# Side-chain substitutions in a minibinder against a bacterial globin

The starting design was a 93-residue helical minibinder for which no reliable placement on its target, a globin from Gammaproteobacteria, was found. All structures and binding effects described here came from computational prediction, not laboratory measurement.

Target sequence: MQQYGQLDSSFISAGGESGIFSLVKDFYQQMGTLEEAQLIRSMHPEDLTESINKLARFLCGWLGGPKLFREKYGSISIPRAHQHLKISVKEQDAWLLCMEKALQNTDYSTEFQQYLLRQLHVPASRCVNV

Starting design: GGEPLPDAEFNEAVARLRDLLDARFRERVRRGEDLAALAAEFRRIAAAFLARYVPDPKDQEEAAFEIAYFGHRIIGLPLEENYREIVAALRRQ

Predicted starting complex, target first:
Amino acid sequence: MQQYGQLDSSFISAGGESGIFSLVKDFYQQMGTLEEAQLIRSMHPEDLTESINKLARFLCGWLGGPKLFREKYGSISIPRAHQHLKISVKEQDAWLLCMEKALQNTDYSTEFQQYLLRQLHVPASRCVNV
Amino acid sequence: GGEPLPDAEFNEAVARLRDLLDARFRERVRRGEDLAALAAEFRRIAAAFLARYVPDPKDQEEAAFEIAYFGHRIIGLPLEENYREIVAALRRQ
């Protein structure tokens, strides 16, 4: 039985570093095209290269793999990093929709996609401040 | 309570605690040690660290949530139960 959330099992199931980078690239492509995501897209710089690096590196460590975000950018508190922005449940939902669409383009199992969305709801909800 | 930490110190304290817990539990989880015993030890260590190095009660609860989620990601502990138990252990400090 696959047990997500132990050790690096989620990192491996996501396809490791390269799988997570591919997922995040598609995630930001969704953010640039979905009408629901216009506001959160406007909160990002025009060039998404650094945004992709930050999120992909964060997810590697967050899923139990190597701590690539900390290695390059240092430690972070997700809620504190977003407290200067007005983030409502609408922004949370748009963020998660972008991720859902990107996951649908992967070869991840339906069970793993649903697990990731449930788990990513946790950091997304901690950014909501209005 | 104590004074809130600046963001950099808060982030570093949480990161140090995650590293400590990772070092203490990763191999033991891989070996299949008893999860209930691991959870109890995890929570005691987390609470003691946060009580000593994160003096503000609001910061402690924020850090406890981050650490409870880390316990879910590494050991597989149920997130909500782990958070409640860490906070309860903090209040006993």
């Amino acid at each position: 039985m696959q047990q997500y959330g132990q050790l690096d099992s989620s990192f491996i199931s996501a396809g490791g570093e390269s799988g997570i980078f591919s997922l995040v690239k598609d995630f930001y492509q969704q953010m640039g095209t979905l009408e629901e995501a216009q506001l959160i897209r406007s909160m990002h710089p025009e060039d998404l290269t650094e945004s992709i690096n930050k999120l992909a590196r964060f997810l590697c460590g967050w899923l139990g793999g190597p701590k690539l975000f900390r290695e390059k950018y240092g430690s972070i508190s997700i809620p504190r990093a977003h407290q200067h922005l007005k983030i409502s449940v609408k922004e949370q939902d748009a963020w998660l929709l972008c991720m859902e669409k990107a996951l649908q383009n992967t070869d991840y199992s339906t069970e793993f996609q649903q697990y990731l969305l449930r788990q990513l709801h946790v950091p997304a909800s901690r950014c909501v401040n209005v | 309570g104590g004074e809130p930490l600046p963001d950099a110190e808060f982030n570093e304290a949480v990161a140090r605690l995650r590293d400590l817990l990772d070092a203490r539990f990763r191999e033991r989880v891989r070996r299949g040690e008893d999860l209930a015993a691991l959870a109890a030890e995890f929570r005691r260590i987390a609470a003691a660290f946060l009580a000593r190095y994160v003096p503000d009660p609001k910061d402690q609860e924020e850090a406890a949530f981050e650490i409870a989620y880390f316990g879910h990601r590494i050991i597989g502990l149920p997130l909500e139960e782990n958070y409640r138990e860490i906070v309860a252990a903090l209040r006993r400090q």

Each mutant was built on and compared with the reference, the best design up to that point. Residues belong to the binder unless marked as the target's.

## Helices 1 and 3

Applied together, p.Asn11Phe and p.Ala15Pro in helix 1 and p.Phe65Tyr in helix 3 yielded a looser predicted binder. Neither design settled on the target, so contacts offered no explanation. Proline tends to disrupt helices, but its effect could not be separated from the others.

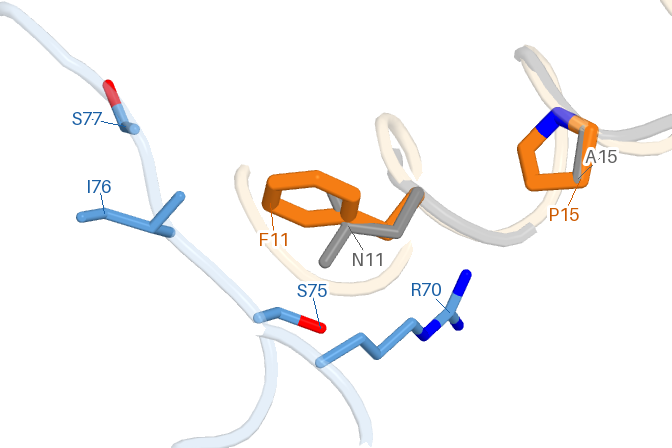
Substitutions p.Asn11Phe and p.Ala15Pro near target Arg70, Ser75, Ile76 and Ser77, with the earlier binder overlaid on the mutant's pose, old side chains gray, new ones orange and target residues blue. Here and below, any dashes link polar atoms that lie close in one sampled model; the discussion ignores those that don't recur across predictions.

The p.Asp19Glu mutant was expected to bind more weakly than the reference. It lengthened an acidic side chain in helix 1, but the placement stayed uncertain and the cause was unclear.

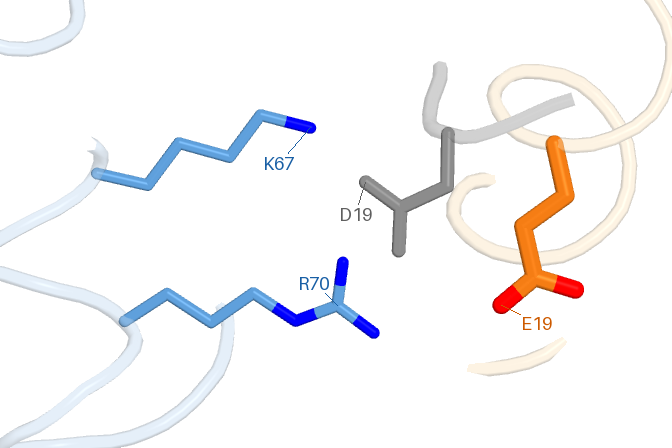
Substitution p.Asp19Glu near target Lys67 and Arg70.

With p.Tyr69His came a large gain in predicted affinity, and this mutant became the reference. The binder now had a defined position, in which His69 of helix 3 rested against target Trp62, Gln119 and Val122 and hydrogen-bonded to that glutamine. The smaller imidazole ring plausibly suited this partly polar patch better than tyrosine, offering both a flat face and a well-placed nitrogen.

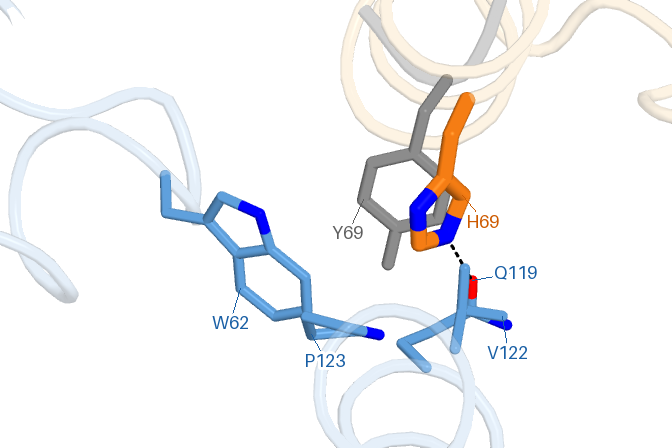
Substitution p.Tyr69His beside target Trp62, Gln119, Val122 and Pro123.

## Opposite target Arg80 and the N-terminal loop

For p.Asp7Tyr, modelled binding deteriorated sharply. Asp7 in helix 1 had lain against target Arg80, forming a salt bridge with it and a hydrogen bond to target Gln83, whereas the mutant could not be placed reliably. A bulky, neutral ring probably could not replace this charge pairing.

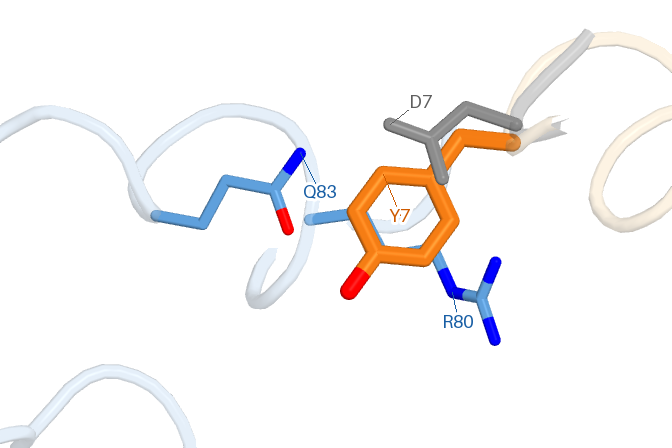
Substitution p.Asp7Tyr near target Arg80 and Gln83, overlaid on the reference pose.

On the computed evidence, p.Val29Glu was a large loss for binding. Val29, further along helix 1, had nestled against Gln6 and Leu7 of the target's N-terminal loop, and with glutamate the docking became uncertain. A carboxylate was presumably a poor partner for the leucine.

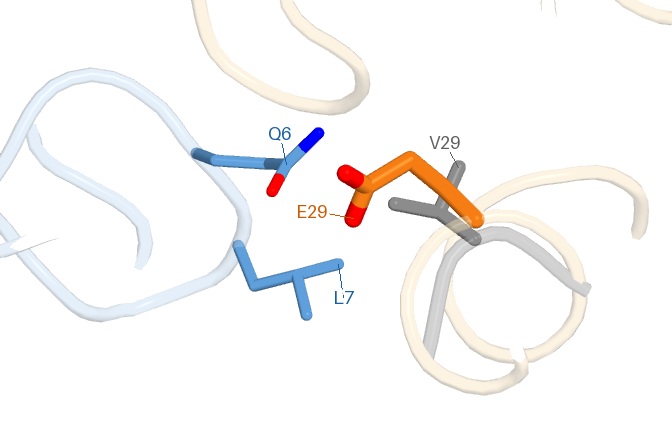
Substitution p.Val29Glu near target Gln6 and Leu7, overlaid on the reference pose.

The model suggested that p.Phe10Ile greatly hindered recognition of the target. Ile10 still touched target Arg80, as Phe10 had, but neighbouring Asn11 lost its hydrogen bond to the backbone of target Ser77. An aromatic ring can engage arginine through a cation–π interaction and may also have steadied helix 1 in a way isoleucine did not.

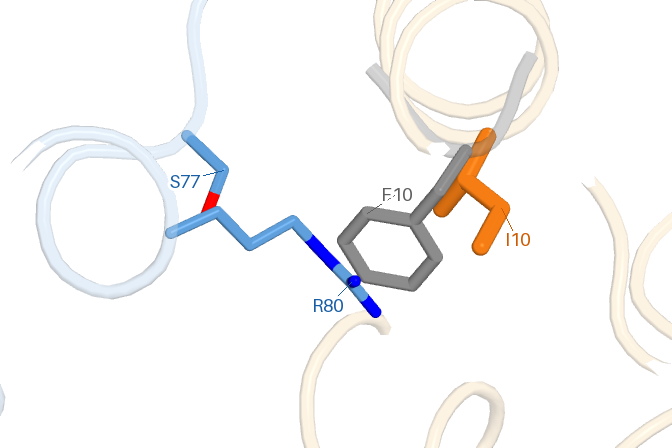
Substitution p.Phe10Ile beside target Ser77 and Arg80.

Introducing p.Val29Phe gave a much looser predicted binder. The valine's contacts with target Gln6 and Leu7 gave way to an ill-defined complex. Together with the glutamate result, this implied that the site needed a side chain both nonpolar and compact.

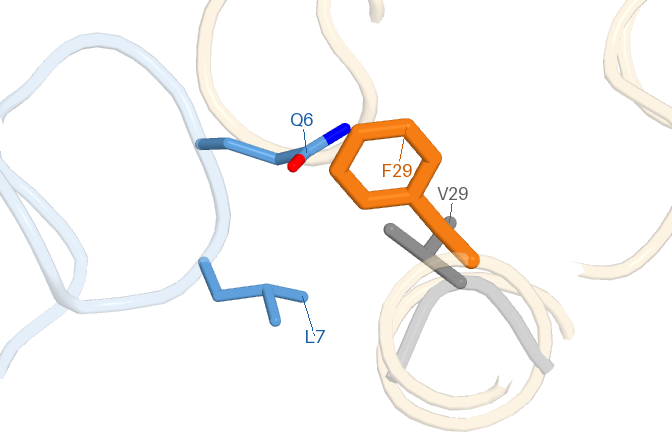
Substitution p.Val29Phe near target Gln6 and Leu7, overlaid on the reference pose.

The mutant combining p.Phe10Trp, p.Arg30Phe and p.His69Leu was expected to bind far more weakly. In the reference, Phe10 had met target Arg80, Arg30 of helix 1 had met target Leu7, and His69 had occupied the patch around target Gln119. No dependable pose remained. Leucine could not supply the histidine's hydrogen bond, though any of the substitutions might have been responsible.

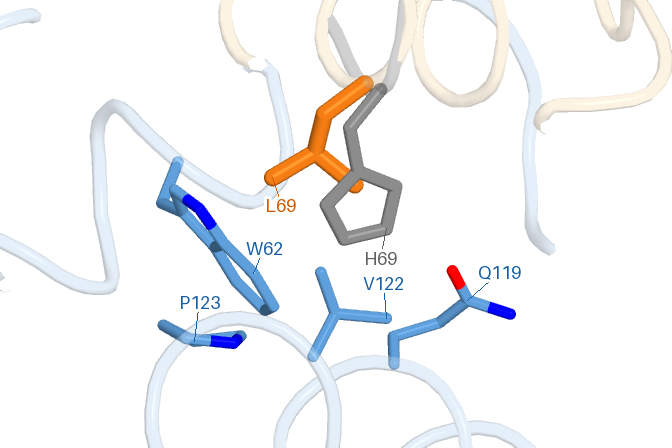
Substitution p.His69Leu near target Trp62, Gln119, Val122 and Pro123, overlaid on the reference pose.

## Along helices 3 and 4

Substitution p.Glu62Gln brought a large loss of predicted affinity. Glu62 in helix 3 had formed a salt bridge with target Arg80, and the mutant's position was no longer well defined. Because glutamine has nearly the same shape, the missing charge was the likely cause.

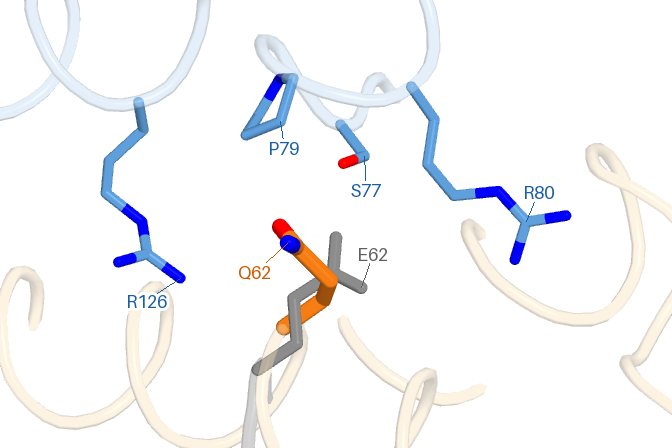
Substitution p.Glu62Gln near target Ser77, Pro79, Arg80 and Arg126.

With p.Ile74Gln, modelled binding improved, and the mutant became the reference. Both residues, in helix 3, hydrogen-bonded to target Leu7 from backbone to backbone. Elsewhere, His72 gained a hydrogen bond to target Gln119, while Asp22 lost its salt bridge with target Lys67 and Arg73 its main-chain bond to target Gln6. The interface may have shifted a little, but this mixed exchange did not clearly explain the gain.

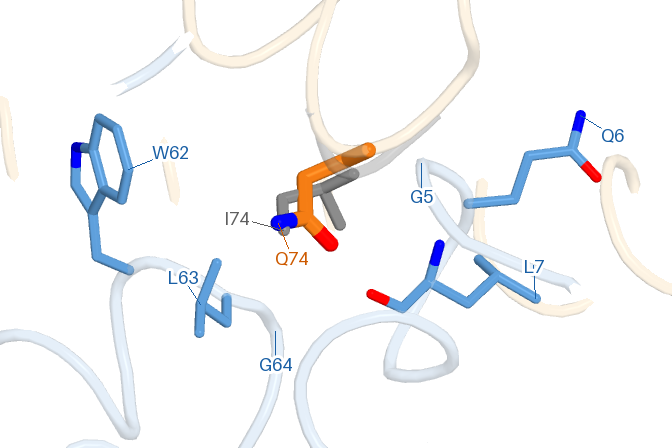
Substitution p.Ile74Gln beside target Gly5, Gln6, Leu7, Trp62, Leu63 and Gly64.

Judged by the prediction, p.Glu61Asp was a loss for binding. Neither acid at this helix 3 position made persistent contact with the target. Aspartate's lower helix propensity was a possible indirect cause.

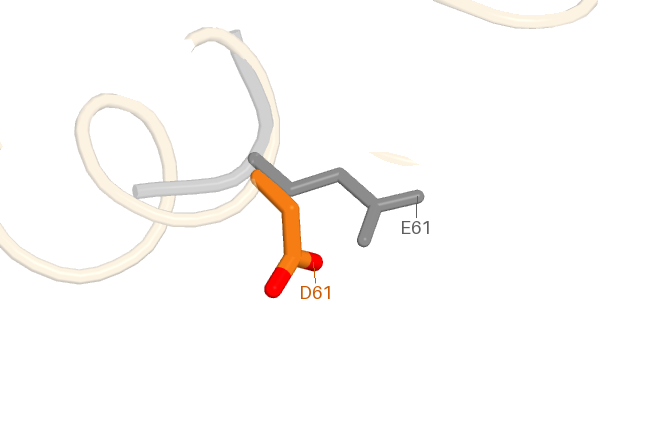
Substitution p.Glu61Asp, with no target residue close enough to be drawn.

The calculations indicated that p.Glu85Arg hindered recognition. This charge reversal lay in helix 4, where neither side chain consistently reached the target, so the contacts left the result unexplained.

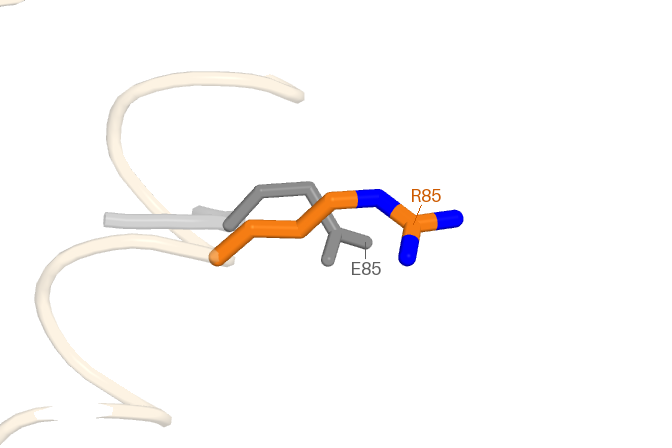
Substitution p.Glu85Arg, with no target residue within drawing range.

Applied to the reference that now carried Gln74, p.Glu62Gln again yielded a far looser predicted binder. The salt bridge to target Arg80 was removed and the placement became unreliable, supporting a need for negative charge in both backgrounds.

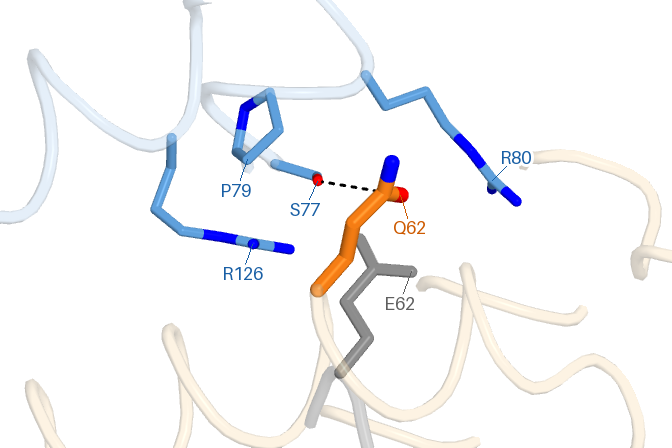
Substitution p.Glu62Gln in the Gln74 background, near target Ser77, Pro79, Arg80 and Arg126.

## The length of helix 1

The p.Glu12Val mutant was expected to show much weaker binding. Glu12 had hydrogen-bonded to Ser75 in a target loop, and the mutant found no convincing position. Valine's short, nonpolar side chain could not accept that bond, which probably helped to locate helix 1.

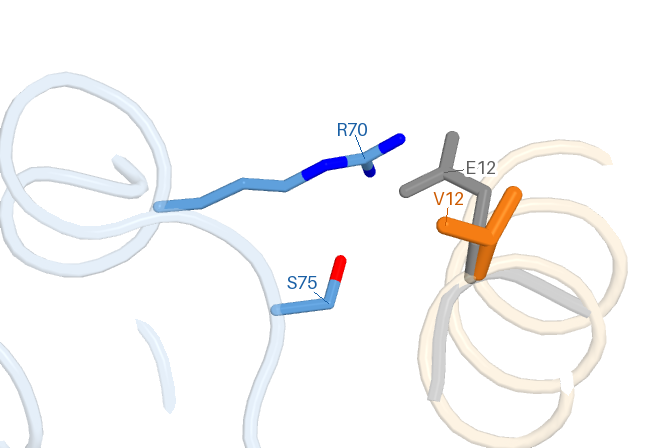
Substitution p.Glu12Val near target Arg70 and Ser75, overlaid on the reference pose.

The combination of p.Arg18Glu, p.Val29Ile and p.Arg91Glu produced a gain in predicted affinity, and all three were carried into the new reference. Ile29 kept the valine's contacts with target Gln6 and Leu7, and Asn11 gained close contact with target Ser77. Positions 18 in helix 1 and 91 in helix 4 had no lasting target contact before or after. Isoleucine may have filled its site better, or the added negative charge may have suited the target's basic residues, but no substitution was tested alone.

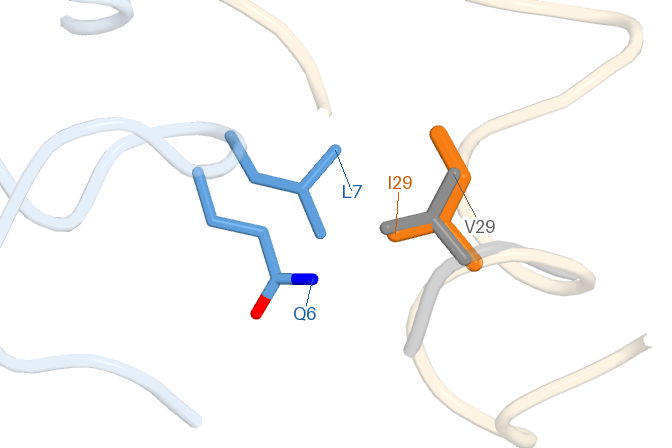
Substitution p.Val29Ile beside target Gln6 and Leu7.

For p.Phe10Asp, computed binding fell steeply. Despite its complementary charge, Asp10 did not keep the phenylalanine's contact with target Arg80, which Leu5 now met. Asn11 and Glu12 also lost their hydrogen bonds to target Ser77 and Ser75, respectively. As with isoleucine, removing the ring appeared to unsettle the neighbouring polar contacts.

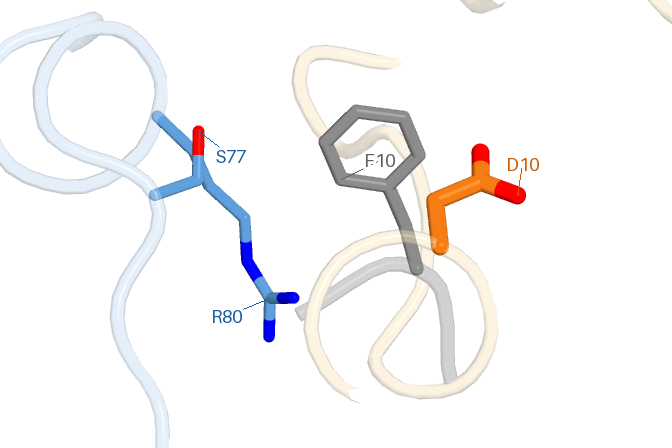
Substitution p.Phe10Asp near target Ser77 and Arg80.

## Helix 3 and the binder's N-terminal region

In the model, p.Gln74Val was essentially neutral for binding, and Gln74 was retained. Both residues lay against target Leu7 and kept the main-chain hydrogen bond to it, while Ile75 gained a backbone-mediated bond to target Gln6. Reliance on the main chain may explain this tolerance, though not why isoleucine had fared less well in an earlier background.

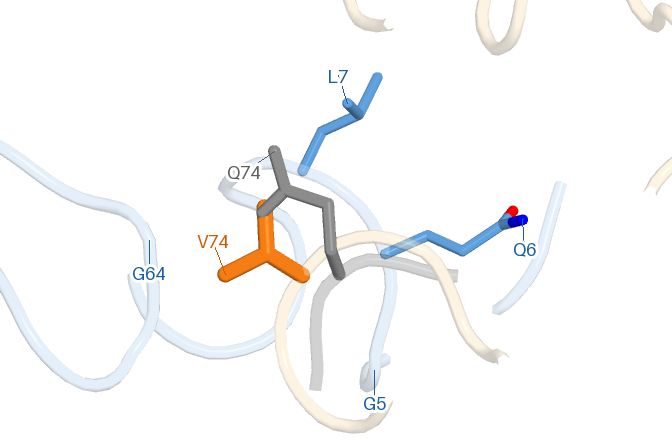
Substitution p.Gln74Val beside target Gly5, Gln6, Leu7 and Gly64.

The model suggested that p.Leu5His, p.Glu12Arg and p.Asp59Gln together severely impaired recognition. Leu5, in a loop, had only grazed target Arg80, but Glu12 had bonded to target Ser75, and Asp59 of helix 3 had formed a salt bridge with target Arg80. The mutant lacked a trustworthy placement. Losing these acids was a plausible cause, although the individual effects were not resolved.

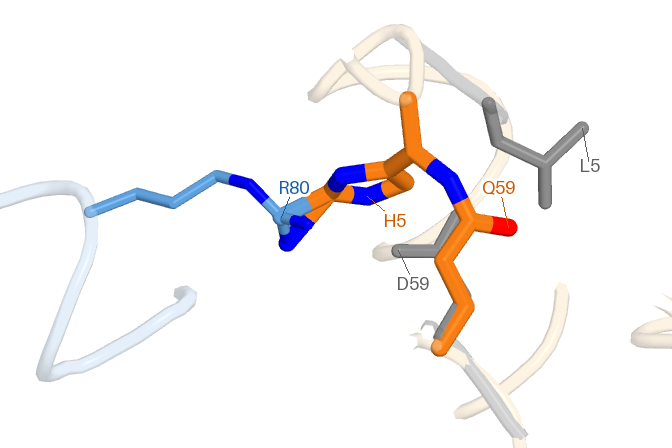
Substitutions p.Leu5His and p.Asp59Gln near target Arg80.

Applied jointly, p.Phe10Val, p.Glu66Met and p.His72Gln yielded a much looser predicted binder. Val10 lost the contact with target Arg80, and Met66 in helix 3 lost the glutamate's marginal contacts with target Pro79 and Arg126. Gln72 preserved the hydrogen bond to target Gln119. Arg26 newly met target Leu7 and Ile75 made a backbone-mediated bond to target Gln6, while Ile29 parted from target Gln6 and Gln74 no longer rested against target Leu7. Earlier results made the loss of Phe10 a likely contributor, without excluding the others.

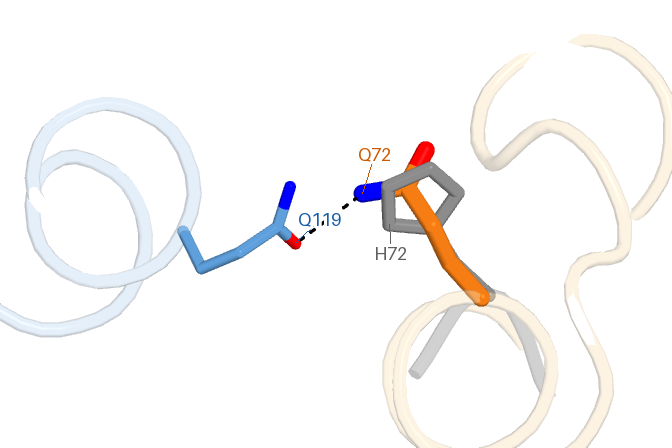
Substitution p.His72Gln beside target Gln119.

## The interface as a whole

The best design carried p.Arg18Glu, p.Val29Ile, p.Tyr69His, p.Ile74Gln and p.Arg91Glu. It was predicted to bind far better than the starting design, through a confidently modelled interface.

Final design: GGEPLPDAEFNEAVARLEDLLDARFRERIRRGEDLAALAAEFRRIAAAFLARYVPDPKDQEEAAFEIAHFGHRQIGLPLEENYREIVAALERQ

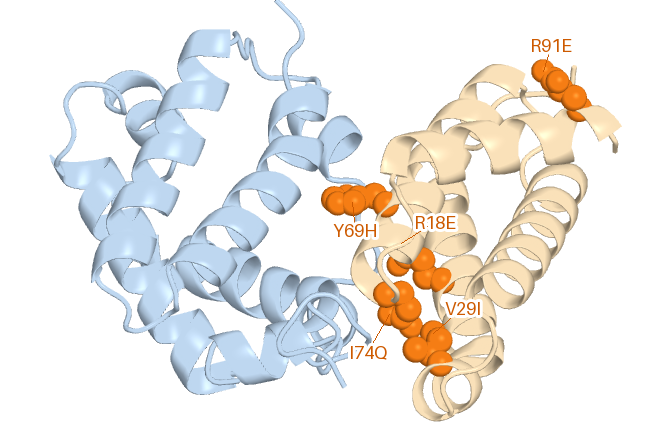
The final complex, with the target pale blue, the binder pale orange and side chains differing from the start shown as orange spheres.

The predictions favored acids around target Arg80, at positions 7, 59 and 62, with phenylalanine at 10. Nearby, Asn11 and Glu12 supplied hydrogen bonds to the target loop spanning Ser75 to Ser77, and Asp19 paired with target Arg70.

At the patch formed by target Trp62, Gln119 and Val122, they favored histidine at 69, which combined packing with hydrogen bonding and gave the largest improvement. It was flanked by Phe65 against target Val122 and Arg126, His72 bonded to target Gln119, and Arg73 against target Trp62. The target's N-terminal loop was best met by a compact, branched hydrophobic residue at 29, with Arg30 alongside and a main-chain bond from position 74, where glutamine and valine served about equally.

The predictions disfavored removing the charge at 7 or 62, replacing Phe10 or Glu12, placing tyrosine at 69, and putting an acid or an aromatic ring at 29. Even positions outside the interface, such as 61 and 85, could not be assumed free to change.